# Mutating a minibinder against a helix-turn-helix protein

The target is a helix-turn-helix protein from Eubacteriales.

Target sequence: MRAAYERFKCLLDEQHVSAYKVAKDTGLTSTLFSEWKKGKSSPKVDKLLILSNYFNVPLEYFIAPAEKSIS

Starting binder sequence: NIFKEYFKNMSFSEVADFVFEAIDVLFTKEKDISRKEKVEILKELLEILLEKPDAKIKELKELLNFFDIDIEDEDAKELKKIVEKKIKELEQ

Predicted complex (target, then binder):
Amino acid sequence: MRAAYERFKCLLDEQHVSAYKVAKDTGLTSTLFSEWKKGKSSPKVDKLLILSNYFNVPLEYFIAPAEKSIS
Amino acid sequence: NIFKEYFKNMSFSEVADFVFEAIDVLFTKEKDISRKEKVEILKELLEILLEKPDAKIKELKELLNFFDIDIEDEDAKELKKIVEKKIKELEQ
Repeated sequence: MRAAYERFKCLLDEQHVSAYKVAKDTGLTSTLFSEWKKGKSSPKVDKLLILSNYFNVPLEYFIAPAEKSIS
Repeated sequence: NIFKEYFKNMSFSEVADFVFEAIDVLFTKEKDISRKEKVEILKELLEILLEKPDAKIKELKELLNFFDIDIEDEDAKELKKIVEKKIKELEQ
């Protein structure tokens, strides 16, 4: 859960795109991202698939990337 | 405020769209402006936005969400306070 949000933030930074731009391009809501950051809820698999396609990464990137260091 | 004349005839939502796009440009693409200057530009744009008579709480909450995500916490703190104050005024 926390790792998935942090992976999303890494993709924003790496691809030089804002969460605003992602929301605009995908139709996902700012509430989805805000609740994800706060730990109130998590995107379901259909939302994660939208993000994986948007960033051109496999879905597994969001689940458990312990062996995939970004730093 | 130098932007006031440019935005004079724009609605709240039109100015808000500009502010959302400014966040994207300033914090993901612009390299030649300091973080402090980026925050000051956003503060000036917020001043214009929040003076609009047709302000919408939904769009202000969206702005808070993107401030929280797209801007570093220490830089976003003042911007969020400004918007939160306006939301409280509108909810009363």

All structures and mutational effects described here come from computation, not from experiment.

## N65Y

N65Y leaves predicted affinity about where it was. Asn65, in the binder's fourth helix, lies against target Ser30 and Ser34 and hydrogen-bonds to them. Tyrosine stays against the serines but gives up the bonds. Nearby, binder Asp68 loses its salt bridge to target Lys37, while binder Glu72 pairs with target Lys9 and Lys37. These gains and losses may cancel, and the starting design remains the parent sequence.

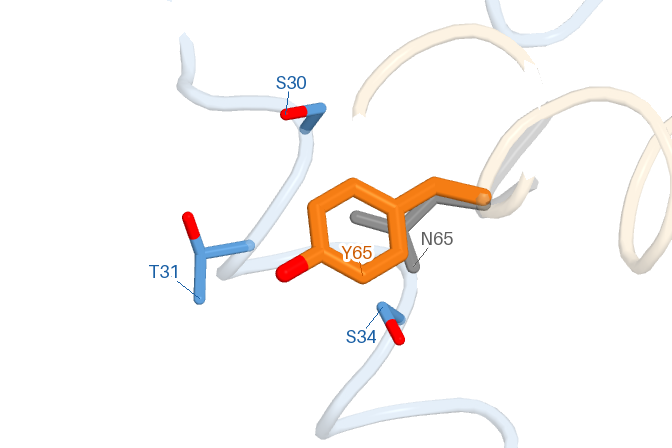
N65Y beside target Ser30, Thr31 and Ser34, with the old side chain in gray, the new one in orange and target residues in blue. Only one of the repeated predictions is pictured each time, with dashes for its possible hydrogen bonds; the text counts only contacts that most of the models share.

## D70N

With D70N, computed binding goes down sharply. Binder Asp70, in helix 4, rests on target Ser18 and Ala19 and hydrogen-bonds to the backbone of Ala19 and Tyr20, where a target helix begins. The first turn of a helix has free NH groups and a partial positive charge, which suit a carboxylate. Asparagine has a similar shape but is neutral, so lost charge is a plausible cause, although the mutant cannot be placed reliably on the target.

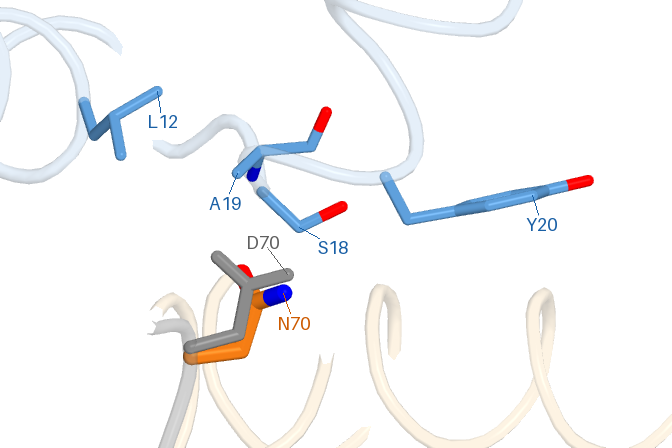
D70N superimposed on the parent's pose, with target Leu12, Ser18, Ala19 and Tyr20.

## E62D

The E62D mutant is predicted to bind more tightly. Glu62, in binder helix 4, simply leans on target Ser30, whereas aspartate keeps that contact and adds a hydrogen bond to it. The charge is unchanged, so the shorter side chain probably holds its carboxylate at a better distance from the serine. E62D becomes part of the parent sequence.

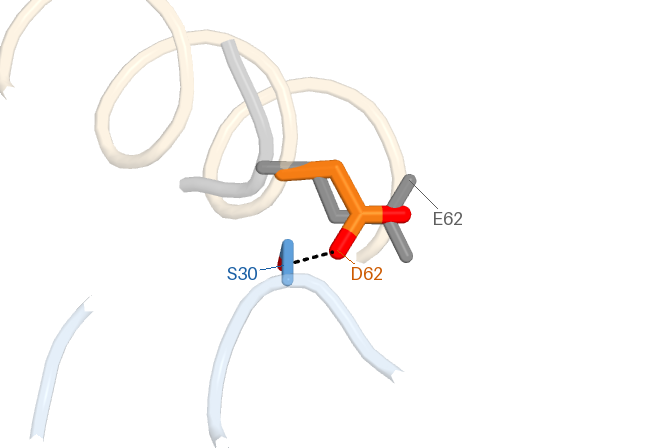
E62D next to target Ser30.

## T28N

T28N is expected to hurt. In the current parent, Thr28 of binder helix 2 lies along the target loop formed by His16, Val17 and Ser18, and hydrogen-bonds to the His16 backbone. Asparagine covers the same loop without making that bond. Although it is also polar, its amide apparently does not line up with a partner as the threonine hydroxyl does.

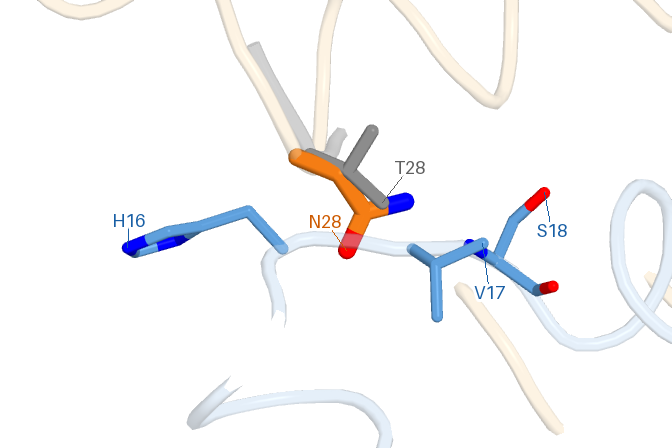
T28N with target His16, Val17 and Ser18.

## F20M

F20M makes little difference to computed binding. Binder Phe20, in helix 2, sits against target Tyr20, and methionine does the same. A long, flexible, nonpolar side chain seems able to stand in for the ring here. With no clear gain, the parent keeps phenylalanine.

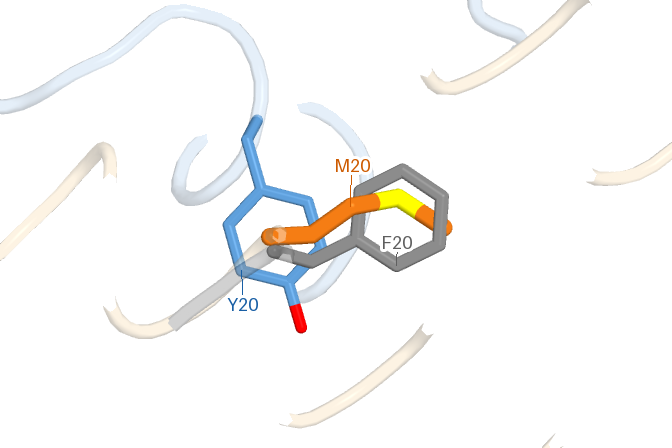
The binder's F20M mutation beside target Tyr20.

## D70S

Predicted affinity falls steeply with D70S. The calculation finds no trustworthy arrangement of this complex, so the serine's contacts are unknown. A hydroxyl can accept hydrogen bonds, but serine is shorter than aspartate and uncharged, which probably makes it a poor replacement against the backbone of target Ala19 and Tyr20.

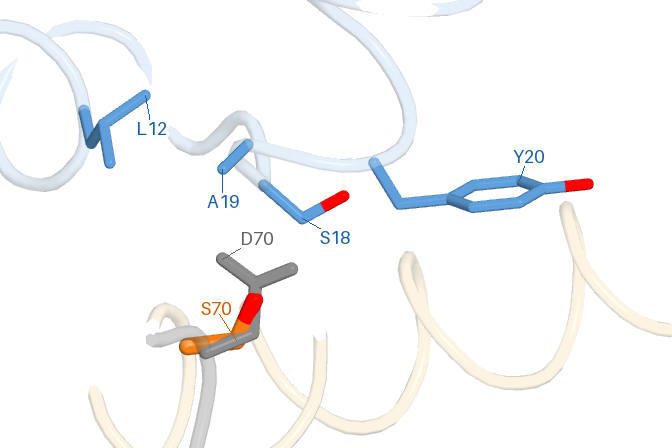
D70S with target Leu12, Ser18, Ala19 and Tyr20.

## F20V

F20V is strongly disfavored by the calculation. Valine still touches target Tyr20, as binder Phe20 does, so the contacts alone do not explain the drop. One possibility is that a short, beta-branched side chain covers less of the tyrosine than phenylalanine or methionine can, and also sits less comfortably in binder helix 2.

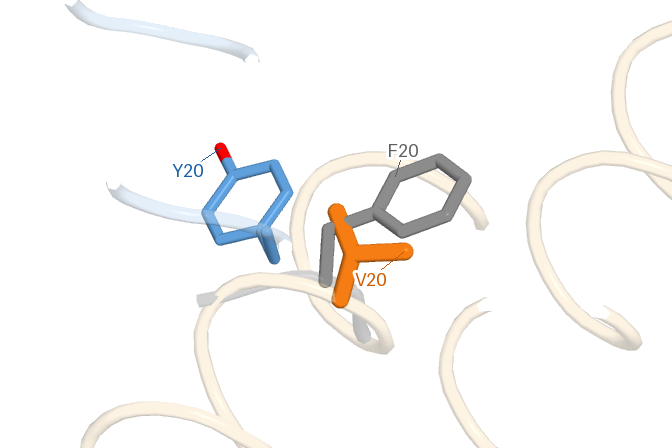
The binder's F20V mutation beside target Tyr20.

## D70N in the E62D background

D70N, now made in a parent carrying Asp62, is again predicted to bind far more weakly. As before, no dependable model of the complex emerges. The added hydrogen bond to target Ser30 apparently cannot make up for removing the carboxylate that meets the target backbone at Ala19 and Tyr20.

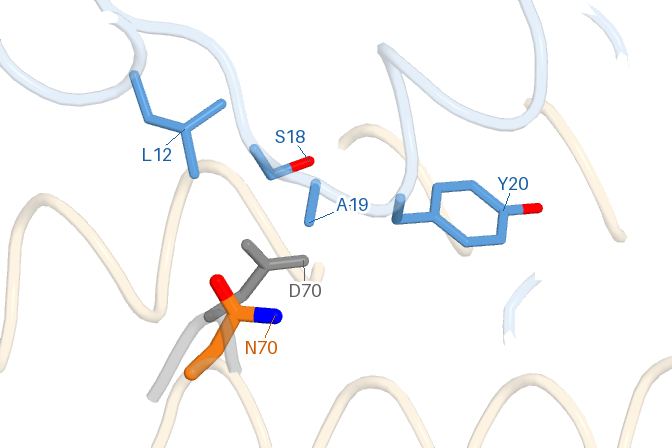
D70N with target Leu12, Ser18, Ala19 and Tyr20.

## N65H

Computed binding is essentially level after N65H. Histidine preserves binder Asn65's hydrogen bond to target Ser30 and loses the one to Ser34, while touching target Thr31 as well as the serines. The broader contact may offset the missing bond. Together with the tyrosine mutant, this suggests a tolerant position, and Asn65 stays.

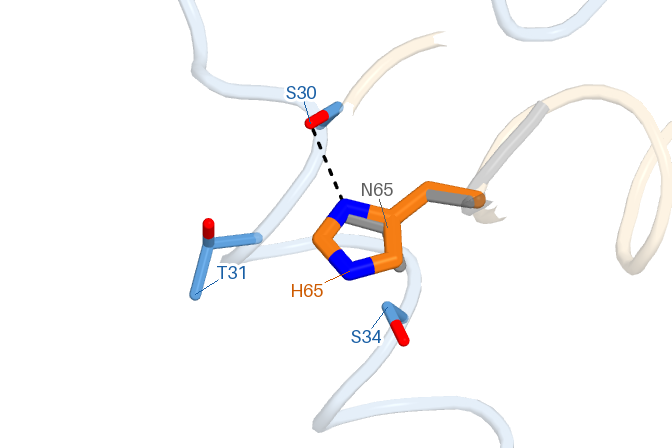
N65H beside target Ser30, Thr31 and Ser34.

## I69V

With I69V, predicted affinity rises. Ile69, in binder helix 4, nestles against target Ala19 and Phe33, and its backbone hydrogen-bonds to target Lys9. Valine retains all of this, so no new contact accounts for the gain. Being a methylene group smaller, it may fit this nonpolar patch with less crowding. The parent sequence now carries E62D+I69V.

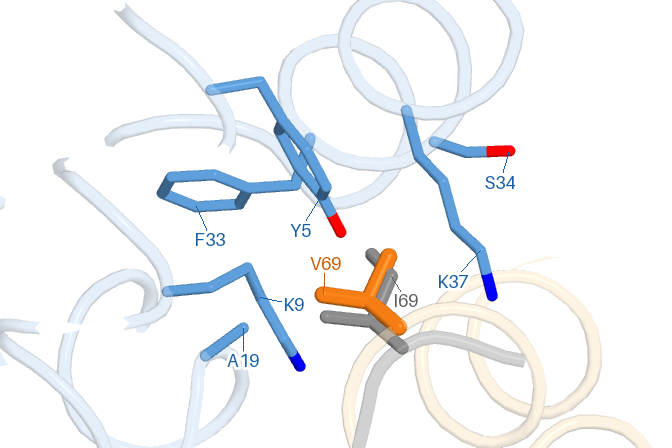
I69V among target Tyr5, Lys9, Ala19, Phe33, Ser34 and Lys37.

## K29I

The calculation is roughly indifferent to K29I. Lys29, in binder helix 2, hydrogen-bonds to the backbone of target His16, while isoleucine makes no lasting contact with the target. The bond therefore seems to be worth little, as is common when a flexible lysine could interact with water instead. The mutation is not carried forward.

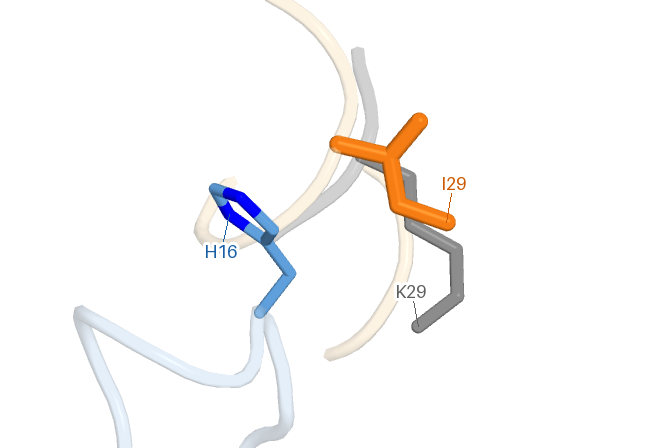
K29I near target His16.

## T28K+F66T

The double mutant T28K+F66T is predicted to bind much more weakly, and its position on the target is uncertain. Lysine replaces the binder threonine that bonds to the target His16 backbone. Meanwhile a small, polar threonine replaces Phe66 of binder helix 4, whose ring lies across target Ala19, Tyr20, Ala23 and Ser30. Either change could be damaging, and this mutant cannot separate their effects.

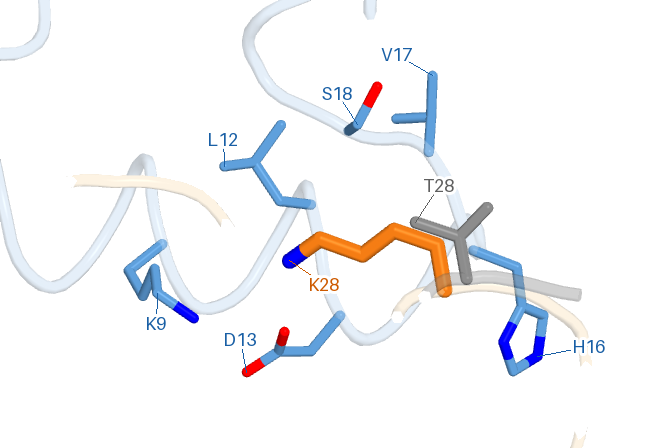
T28K with target Lys9, Leu12, Asp13, His16, Val17 and Ser18.

## E21I+D62E

E21I+D62E is expected to hurt a great deal. Glu21, in binder helix 2, contacts and hydrogen-bonds to target Tyr20 and forms a salt bridge with target Lys24. Isoleucine cannot make these polar interactions and instead ends up against target His16 and Val17. Binder residue 62, returned to glutamate, only grazes target Ser30.

Elsewhere, binder Asp24 and Lys29 lose their bonds to the backbone of target Ser18 and His16, respectively, and binder Asp68 loses its salt bridge to target Lys37. Such scattered losses suggest that the whole binder shifts, though neither mutation can be blamed alone.

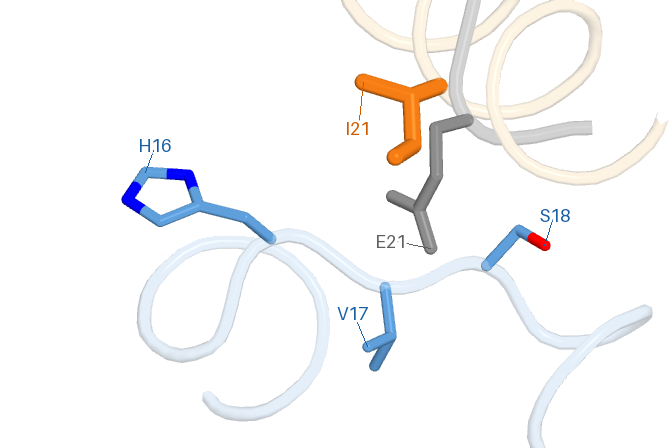
E21I with target His16, Val17 and Ser18, the parent binder superimposed on the mutant's pose.

## F66W

Computed binding goes down with F66W. Tryptophan keeps binder Phe66's contacts with target Ala19, Tyr20, Ala23 and Ser30 and also reaches Phe33, but binder Lys29 loses its bond to the target His16 backbone. Since K29I gives up that bond at little cost, the likelier explanation is that the bulky indole disturbs how the binder seats. Touching more residues need not mean a better fit.

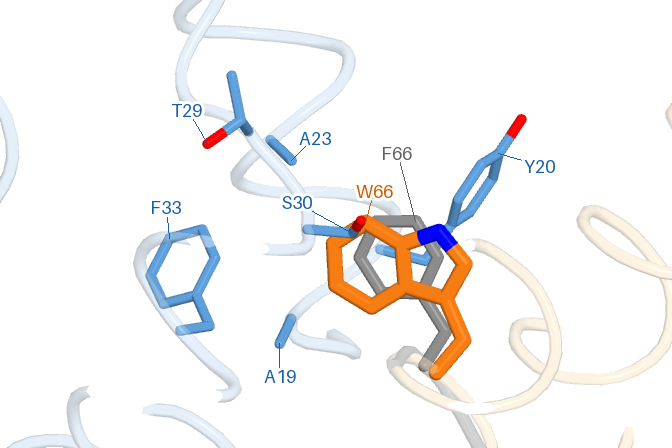
F66W among target Ala19, Tyr20, Ala23, Thr29, Ser30 and Phe33.

## F66M

F66M brings a large fall in predicted affinity. Methionine still meets target Ala19, Tyr20 and Ser30 but no longer reaches Ala23, and binder Asp62 stops resting against target Ser30. The swap tolerated at binder position 20 is thus costly at 66, which seems to need a flat, rigid ring of about phenylalanine's size.

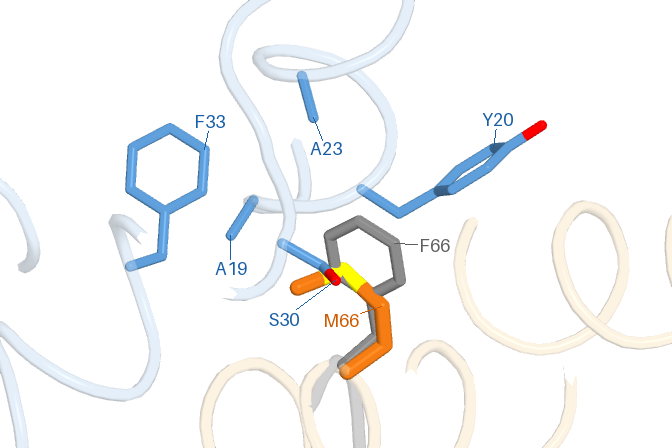
F66M among target Ala19, Tyr20, Ala23, Ser30 and Phe33.

## A16I+T28Q

The calculation favors A16I+T28Q. Both positions are in binder helix 2, and residue 16 has no persistent contact with the target as either alanine or isoleucine. Gln28 lies along target His16, Val17 and Ser18 as threonine did. In place of threonine's bond to the His16 backbone, it bonds to His16 through its own backbone, and it gains a hydrogen bond to target Asp13.

Glutamine's longer reach is an appealing explanation, and would fit the shorter asparagine's failure to make that bond. However, Ile16 may contribute through the binder's own packing, and neither mutation is tested alone. Both join the parent sequence.

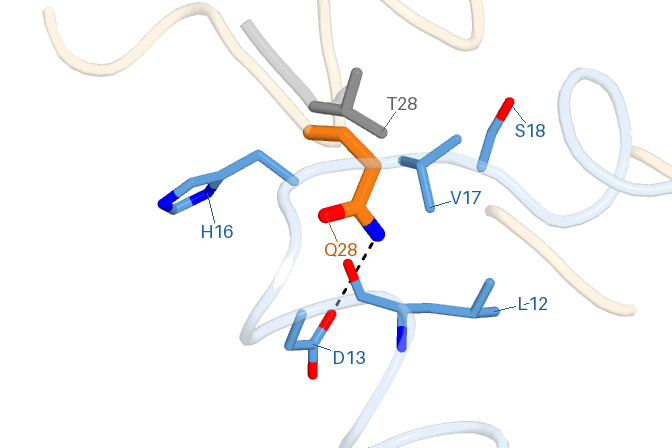
T28Q with target Leu12, Asp13, His16, Val17 and Ser18.

## F20L

Predicted affinity hardly moves with F20L. Leucine takes over the contact between binder Phe20 and target Tyr20. Like methionine, it extends farther from the backbone than valine, supporting the idea that nonpolar reach matters more here than aromaticity. The parent retains Phe20.

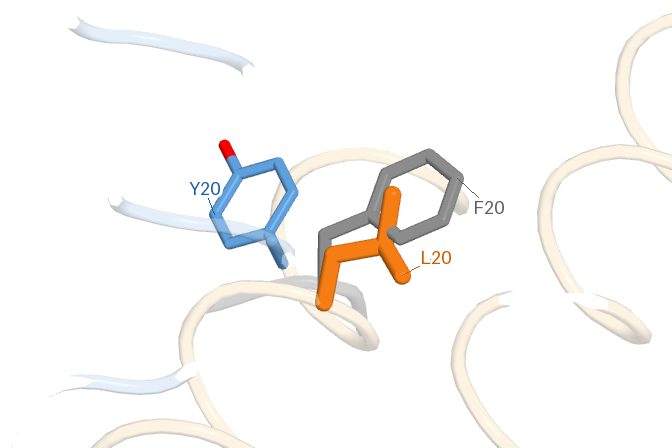
The binder's F20L mutation beside target Tyr20.

## D70E

D70E sends computed binding far down. Glutamate still hydrogen-bonds to the backbone of target Ala19 and Tyr20 and touches Ser18, but loses aspartate's close fit against Ala19. Binder Asp68 gains a hydrogen bond to target Ser34 and a salt bridge to Lys38, whereas binder Glu21 loses its hydrogen bond to target Tyr20 and its salt bridges to Lys21 and Lys24. The extra methylene probably displaces the binder, implying that length matters alongside charge at position 70.

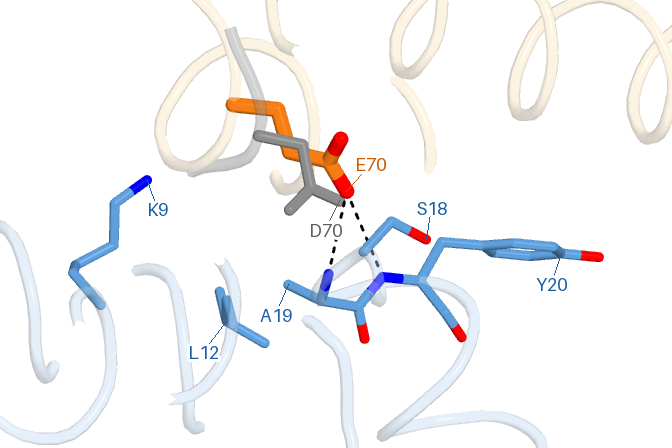
D70E with target Lys9, Leu12, Ser18, Ala19 and Tyr20.

## V69Q

The V69Q mutant is expected to bind far more weakly. In the parent, binder Val69 covers target Ala19 and Phe33, but with glutamine there is no reliable structure to inspect. A longer, polar side chain presumably suits this patch less well than valine or isoleucine, because burying an amide without partners is costly. Val69 stays.

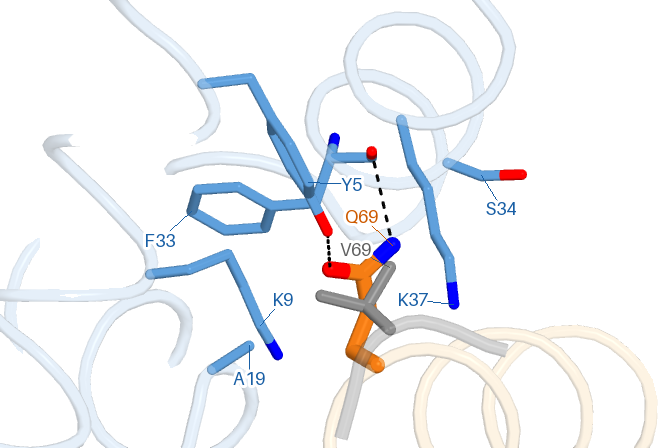
V69Q among target Tyr5, Lys9, Ala19, Phe33, Ser34 and Lys37.

## The resulting design

The best design overall carries A16I+T28Q+E62D+I69V. It is predicted to bind much more tightly than the starting design, and its interface is modelled with confidence.

Final sequence: NIFKEYFKNMSFSEVIDFVFEAIDVLFQKEKDISRKEKVEILKELLEILLEKPDAKIKELKDLLNFFDVDIEDEDAKELKKIVEKKIKELEQ

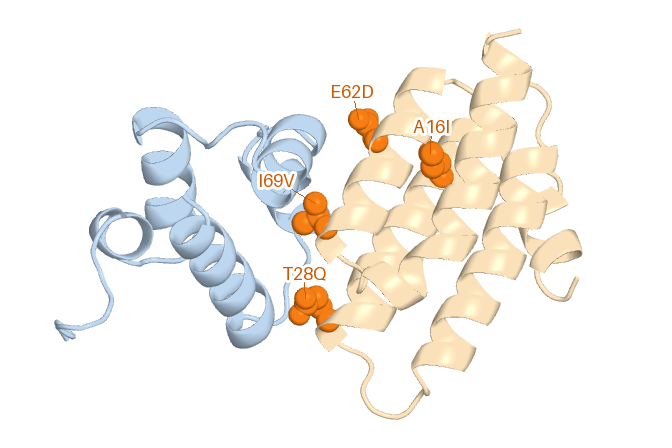
The whole final complex, with the target in pale blue, the binder in pale orange and side chains that differ from the start as orange spheres.

## What this target wants from a binder

The predictions favor a closely fitted cluster on binder helix 4. Position 70 calls for aspartate against the backbone of target Ala19 and Tyr20, with asparagine, serine and glutamate all strongly disfavored. Position 66 prefers phenylalanine to either bulkier tryptophan or flexible methionine. Position 69 does best with a compact nonpolar valine against target Ala19 and Phe33, and poorly with glutamine. At position 62, aspartate is preferred to glutamate beside target Ser30.

On binder helix 2, the calculations favor phenylalanine, methionine or leucine at position 20 over the shorter valine. Position 28 appears to benefit from hydrogen bonding in or near the target's His16 loop: glutamine, in company with binder Ile16, does best, while asparagine is disfavored. Binder Glu21, facing target Tyr20, Lys21 and Lys24, looks worth keeping, although it is never mutated alone.

Binder Asp24 bonds to target Ser18, and binder Asp68 and Asp73 pair with target Lys37, but their importance is untested. Binder positions 29 and 65 tolerate the replacements tried. Above all, the predictions argue against changing the charge or length of binder Asp70, removing the ring at 66, putting glutamine at 69, or shortening residue 20 to valine.